# Minibinder design against a Pseudomonas acetyltransferase

The target is an acetyltransferase from Pseudomonas.

Target sequence: MTTPARWQPADDAEGLPFARALTRRTMTPYYTRYELLWRDEDYDAGWSWRENYLLMGPDGPLGYISLTQDPRALYIREFHLIDTARRQGQGTAALKEAFELAARRGLSAVRLTVFKANPAQRLYERQGFAVVGEDGCFWRMERNVETTVSGDRIGTRTAWRAG

Starting binder: MSLEEELRELLRKNLGKYFSDEFIEEIASSIASNEEFTEKMLEEFKRLEENDEEFVKKVAAFLAQSGDPFLAQFLEKQFKKLRK

Predicted structure:
Amino acid sequence: MTTPARWQPADDAEGLPFARALTRRTMTPYYTRYELLWRDEDYDAGWSWRENYLLMGPDGPLGYISLTQDPRALYIREFHLIDTARRQGQGTAALKEAFELAARRGLSAVRLTVFKANPAQRLYERQGFAVVGEDGCFWRMERNVETTVSGDRIGTRTAWRAG
Amino acid sequence: MSLEEELRELLRKNLGKYFSDEFIEEIASSIASNEEFTEKMLEEFKRLEENDEEFVKKVAAFLAQSGDPFLAQFLEKQFKKLRK
């Protein structure tokens, strides 16, 4: 098991180009499946309205995660790893950090949507997400943020914890 | 009624005959995560004549601006299929 990636706020100069290229590569099968057109400009236009983090390894970014929230829930809008970082526990580590973040913010749940063709559903299920709704094309998944402790037992030791 | 509740009610009223509640919630959660977009969308609707195609185009524009260009295009494509 490798060291969990450190969450680093993604900037426009280096973070945005990395996240764009990775998202384009990862989402191409879905764009193709639904006969949609990827445009870099469309991706870039929404960048500043989301909370974006690089998932940093010792030799550079291993992935990125993009978040939003409402008063009750943290939403994972994008979550992508480079190929060489997959299946090494990085997905599990990032999801654990997302739960800890939601807990620190006083949110009740972490939510995401996954297309039914995407095998990542099994990772989410292993991490305690449950399907709470579906459409013909996707599942909506949620894990409740449990208050088993008074919030001071969130003991993940990541550089991101400064937040 | 909160802005998020107003947005959700508006989306259900106008999209409910075309799309599932879960698809509409996916749209709503993307836009509602930003209070500024939510306010702008509600203001736009005070000026719009009722036209389903125009409504969908406006929702797609807000989805794209909120950072969900895939869902924006997907919405428009699915709407065209349902009208045929």

All structures and binding effects described here are computed predictions, and none has been measured.

## Round 1: E26Q and D68S

This pair is predicted to weaken binding. In the binder's helix 2, Glu26 forms salt bridges with the target's Arg77 and Arg140 and a hydrogen bond to its Thr113. Neutral Gln26 loses all three and rests against target Asp135 and Phe138. The binder's loop residue 68 gains a hydrogen bond to target Arg77 as serine, which apparently does not compensate. The starting binder remains the working design.

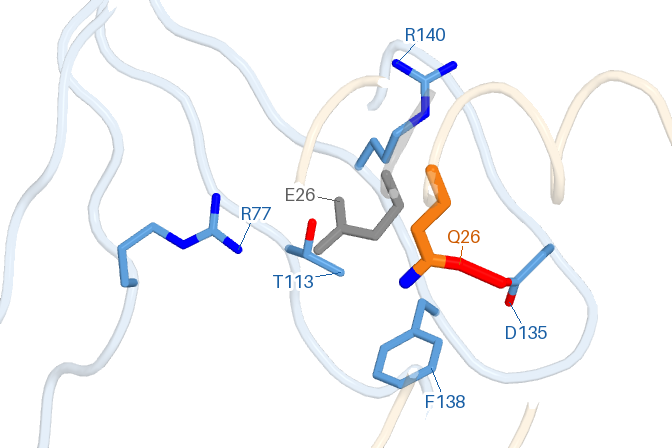
E26Q near target Arg77, Thr113 and Arg140, with the old side chain in gray, the new one in orange and target residues in blue. Only one of the repeated predictions is pictured each time, with dashes for its possible hydrogen bonds; only those that persist from model to model count as bonds in the text.

## Round 2: F70Y and Q73F

The variant is predicted to bind far more weakly, with no reliable placement on the target. Both mutations lie in the binder's helix 5. Phe70 normally nestles among the target's Met27, Tyr30, Tyr31, Tyr34, Leu36 and Phe115, while Gln73 hydrogen-bonds to the backbone of target Leu37. An added hydroxyl may suit that hydrophobic pocket poorly, and Phe73 cannot make the side-chain hydrogen bond. Neither is kept.

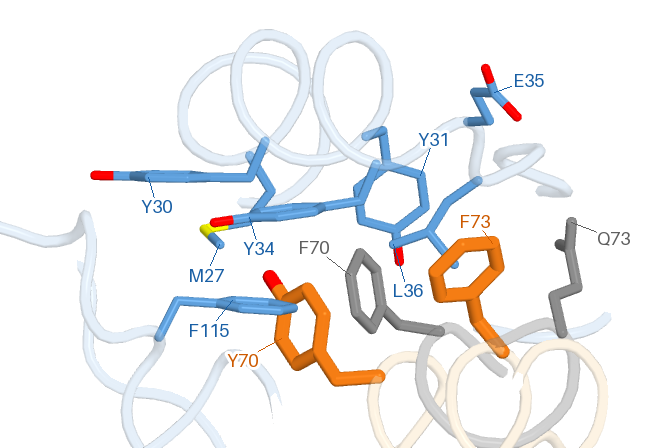
F70Y and Q73F near target Tyr30, Tyr31, Tyr34, Leu36 and Phe115.

## Round 3: F74K and K77G

These mutations come out far behind in the prediction, and the binding pose becomes uncertain. On the binder's helix 5, Phe74 lies against target Tyr34 and Cys137, and Lys77 forms a salt bridge with target Glu35. Lys74 puts a charge on a hydrophobic contact, while Gly77 removes the bridge and may loosen the helix. Both are dropped.

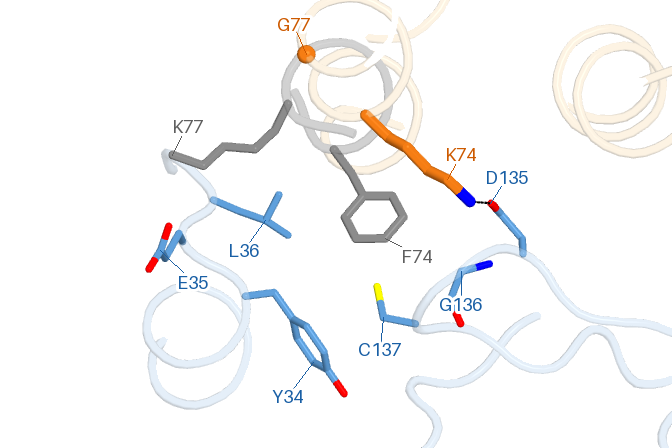
F74K and K77G beside target Tyr34, Glu35 and Cys137.

## Round 4: N34Y and K77Q

The binder is predicted to bind more weakly with this pair. In a binder loop, Tyr34 keeps the asparagine's contact with target Trp49 and also reaches target Thr68. Binder Gln77 trades the lysine's salt bridge and backbone hydrogen bond at target Glu35 for a hydrogen bond to the target's Tyr34 backbone. The lost charge pair may matter, though hydrogen bonds from binder Ser20 and Ser66 also disappear. The working design stays as it is.

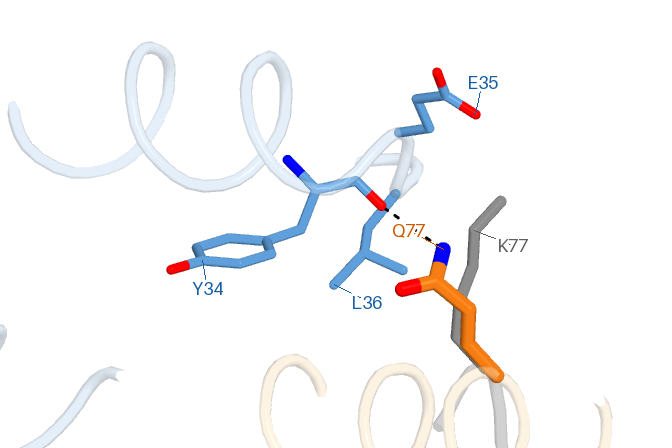
K77Q beside target Tyr34, Glu35 and Leu36.

## Round 5: F23L and F74P

Together these are predicted to weaken binding severely, leaving no dependable pose. Phe23, in the binder's helix 2, touches target Phe138, and leucine is a smaller hydrophobic substitute. Proline at binder position 74 removes the ring lying against target Tyr34 and Cys137 and may distort helix 5, making it the likelier cause. The pair is set aside.

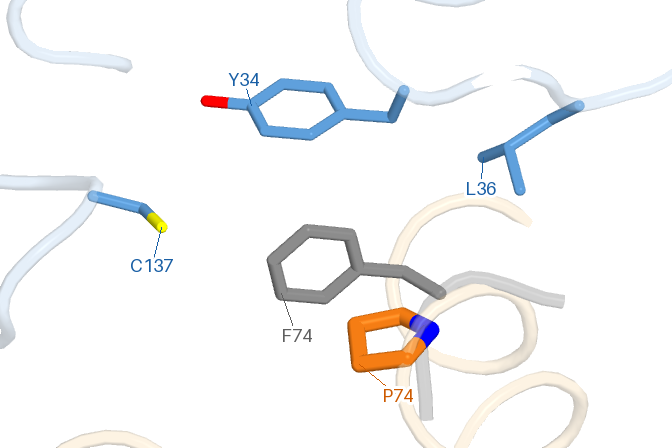
F74P, laid onto the earlier design's pose, near target Tyr34, Leu36 and Cys137.

## Round 6: E25D and F37Y

The prediction puts this variant far behind and cannot place it with confidence. Binder Glu25, in helix 2, only grazes target Arg140, while binder Phe37, in helix 3, sits against target Trp49. Aspartate favors helices less than glutamate, and tyrosine adds polarity, but the contacts do not explain so large a loss. Neither mutation goes forward.

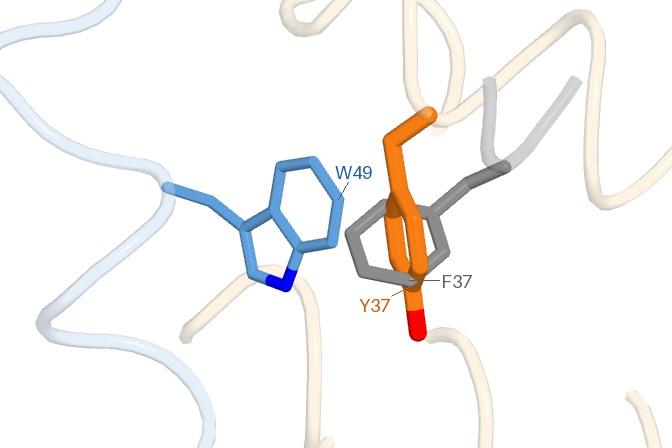
F37Y next to target Trp49.

## Round 7: F37M and F70M

The double methionine variant is predicted to bind much more weakly, without a trustworthy pose. It gives up two binder rings: Phe37 against target Trp49, and Phe70 in the target's tyrosine-lined pocket. Methionine is hydrophobic, but its flexible chain may be a poor substitute for a flat ring among aromatic neighbors. Both phenylalanines stay.

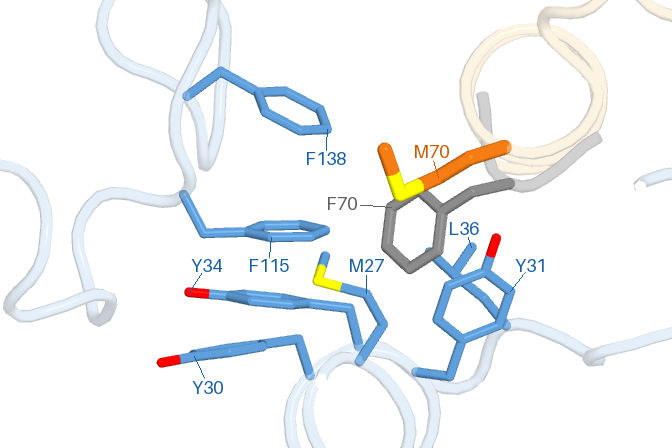
F70M among target Met27, Tyr30, Tyr31, Tyr34, Leu36 and Phe115.

## Round 8: D68E and P69Y

This combination comes out far behind in the prediction, which finds no convincing bound arrangement. Binder Asp68 makes only marginal contact with target Arg50, and Pro69, at the start of helix 5, touches target Asp42. A bulky tyrosine might crowd this spot, or the longer glutamate might disturb the preceding loop. The working design is unchanged.

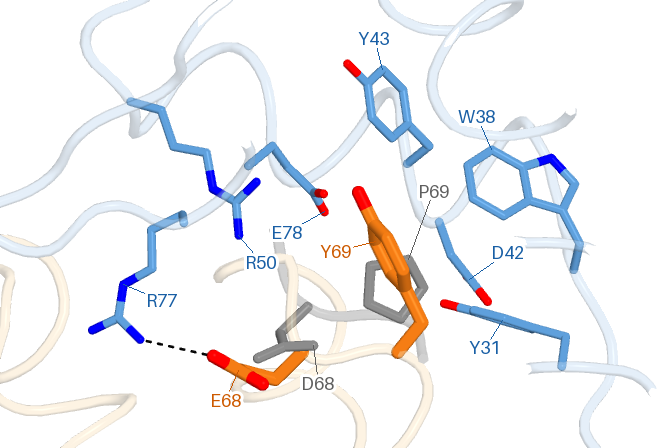
P69Y and D68E near target Trp38, Asp42 and Arg50.

## Round 9: E22D and P69Q

These mutations are predicted to strengthen binding. In the binder's helix 2, the shorter Asp22 keeps the salt bridge with target Arg140 and adds a hydrogen bond to the backbone of target Glu134. Where proline touched only target Asp42, binder Gln69 also reaches target Tyr31 and Trp38 and hydrogen-bonds to the backbone of target Arg39. Either new anchor could account for the gain, and both mutations enter the working design.

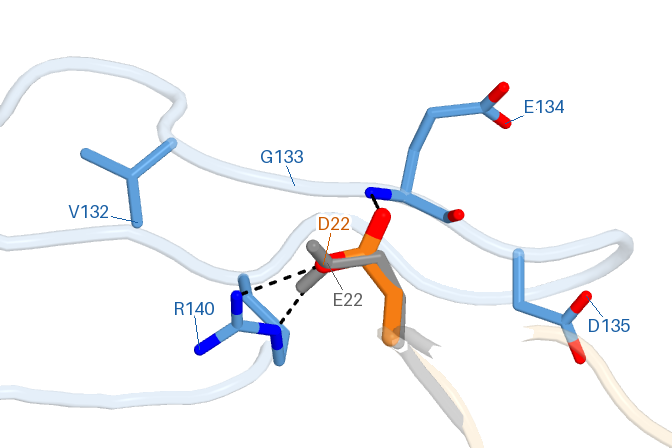
E22D beside target Gly133, Glu134 and Arg140.

## Round 10: F23L and E35K

With this pair the binder is predicted to bind more tightly. In the working design, Phe23 touches only target Asp135, whereas Leu23 also meets target Phe138, perhaps because it fits the space better. Binder position 35, in helix 3, makes no lasting target contact as glutamate or lysine, so any contribution is probably indirect. Both are carried forward. Leucine's acceptance here also points to Pro74 as the problem in round 5.

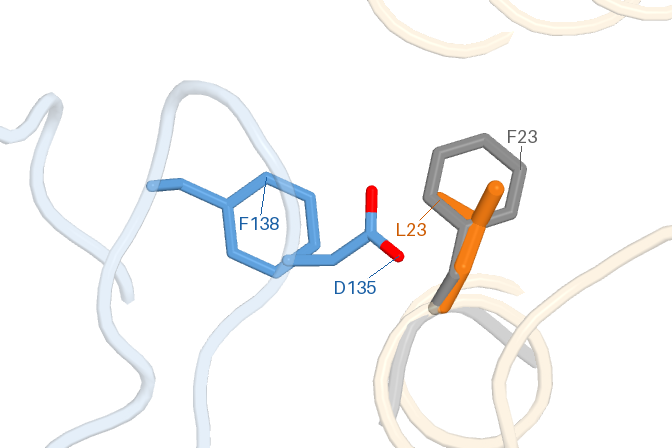
F23L against target Asp135 and Phe138.

## Round 11: D22E and E26D

Swapping these two helix 2 acids is predicted to weaken binding sharply. Binder Glu22 loses the aspartate's salt bridge with target Arg140 and its hydrogen bond to the target's Glu134 backbone. Binder Asp26 gives up the glutamate's contacts with target Thr113 and Phe138 and sits near the like-charged target Asp135. Total charge is unchanged, so side-chain reach seems to matter. The swap is discarded.

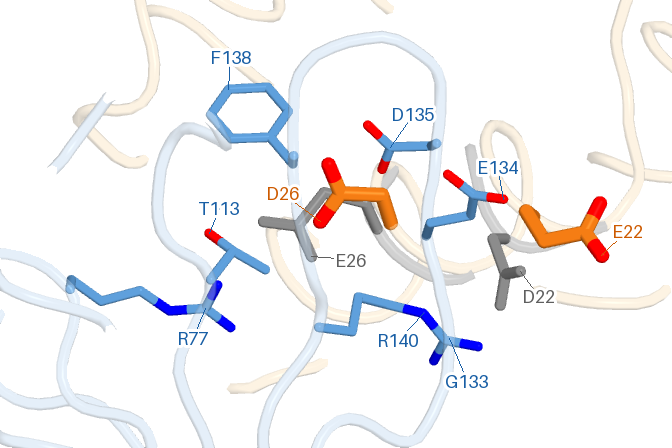
D22E and E26D near target Thr113, Glu134, Asp135 and Arg140.

## Round 12: Q69N and F70L

These smaller helix 5 residues come out far behind in the prediction. Binder Asn69 hydrogen-bonds to the backbone of target Leu37 in place of Arg39, and loses contact with target Tyr31 and Trp38. Binder Leu70 still touches target Tyr31, Leu36 and Phe115 but no longer reaches Tyr30 or Tyr34, suggesting an underfilled pocket. The working design keeps Gln69 and Phe70.

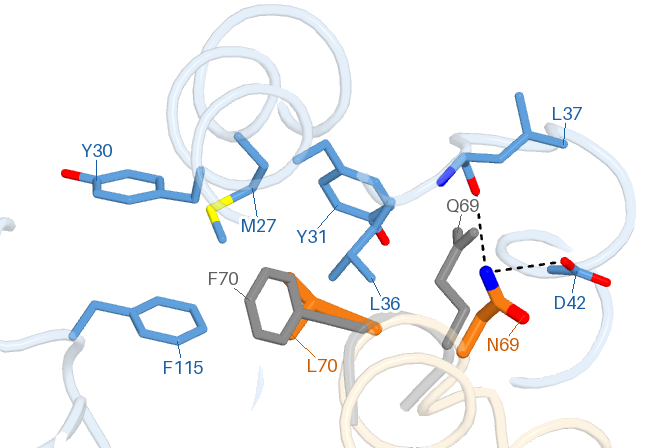
F70L and Q69N near target Tyr30, Tyr31, Leu36, Leu37 and Asp42.

## Round 13: F74Y and Q78K

Predicted binding is about the same with these helix 5 mutations. Binder Tyr74 keeps the contact with target Cys137, loses the one with target Tyr34 and hydrogen-bonds to target Asp135. Binder Lys78 forms a salt bridge with that same aspartate, where glutamine had no persistent partner. The polar gains may merely offset the lost packing and the cost of shedding water. Neither is adopted.

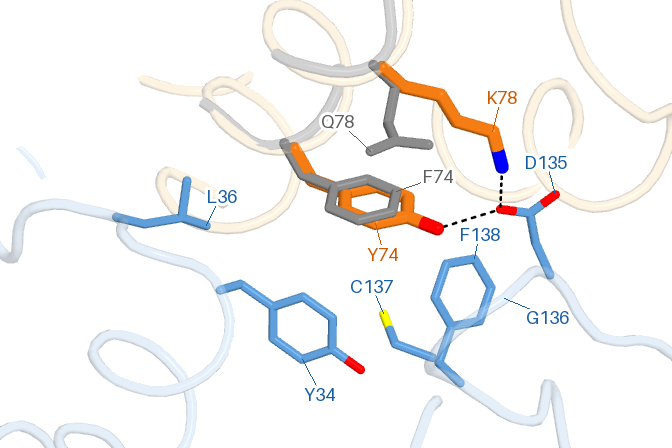
F74Y and Q78K near target Tyr34, Asp135 and Cys137.

## Round 14: E4T and R8Y

This helix 1 variant is predicted to bind far more weakly. Binder Glu4 and Arg8 only brush target Pro71 and Tyr75, respectively, and neither replacement holds a target contact. Binder Ser20 also loses its hydrogen bond to target Asp135. These changes hardly explain the size of the drop, and the mutations are not retained.

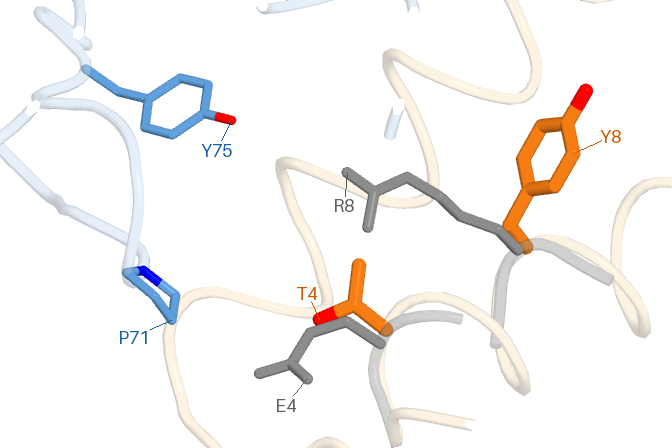
E4T and R8Y near target Pro71 and Tyr75.

## Round 15: A64S and F70E

The pair is predicted to weaken binding greatly. Binder position 64, in helix 4, just skims target Asp42 and Ala45 as either alanine or serine. Binder Glu70 hydrogen-bonds to target Tyr31 but loses the ring's contacts with target Tyr30 and Tyr34. It also brings a negative charge into a hydrophobic pocket, close to target Glu78, which probably contributes to the loss. The working design stands.

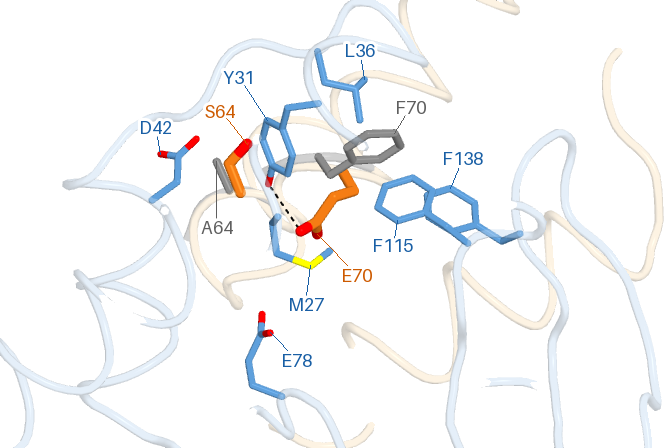
F70E and A64S near target Tyr31, Asp42, Glu78 and Phe115.

## The resulting design

The best design is the one from round 10, carrying E22D, F23L, E35K and P69Q. It is predicted to bind far more tightly than the starting binder, and its interface is modelled with confidence.

Final binder: MSLEEELRELLRKNLGKYFSDDLIEEIASSIASNKEFTEKMLEEFKRLEENDEEFVKKVAAFLAQSGDQFLAQFLEKQFKKLRK

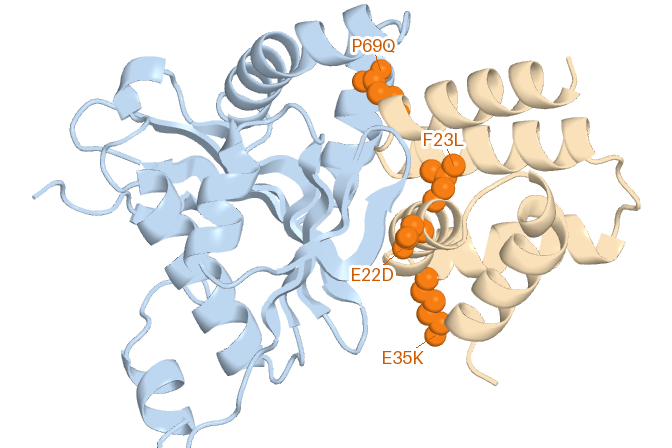
The final complex, with the target in pale blue, the binder in pale orange and side chains that differ from the start as orange spheres.

## What the target wants from a binder

Every round changes two residues, so preferences at single positions are inferences.

On the binder's helix 5, the predictions favor phenylalanine at 70, in the pocket formed by target Tyr30, Tyr31, Tyr34, Leu36 and Phe115. Variants with tyrosine, methionine, leucine or glutamate there all fall far behind. Glutamines at binder positions 69 and 73 supply hydrogen bonds to the target's loop backbone at Arg39 and Leu37. Binder position 74 suits an aromatic ring against target Cys137, either phenylalanine or, alongside Lys78, tyrosine.

On helix 2, the predictions favor a short acid at 22 for target Arg140 and Glu134, leucine at 23 against target Phe138, and the longer glutamate at 26 to reach target Thr113. Between these helices, binder Ser33, Asn34 and Phe37 gather around target Trp49, with phenylalanine preferred at 37.

The predictions argue against charge at binder positions 70 and 74, proline within helix 5, and a short acid at 26 near target Asp135. Lys77 is best left in place, since both variants replacing it fall behind. Residues with little target contact also call for care, as the predicted loss on changing binder positions 4 and 8 shows.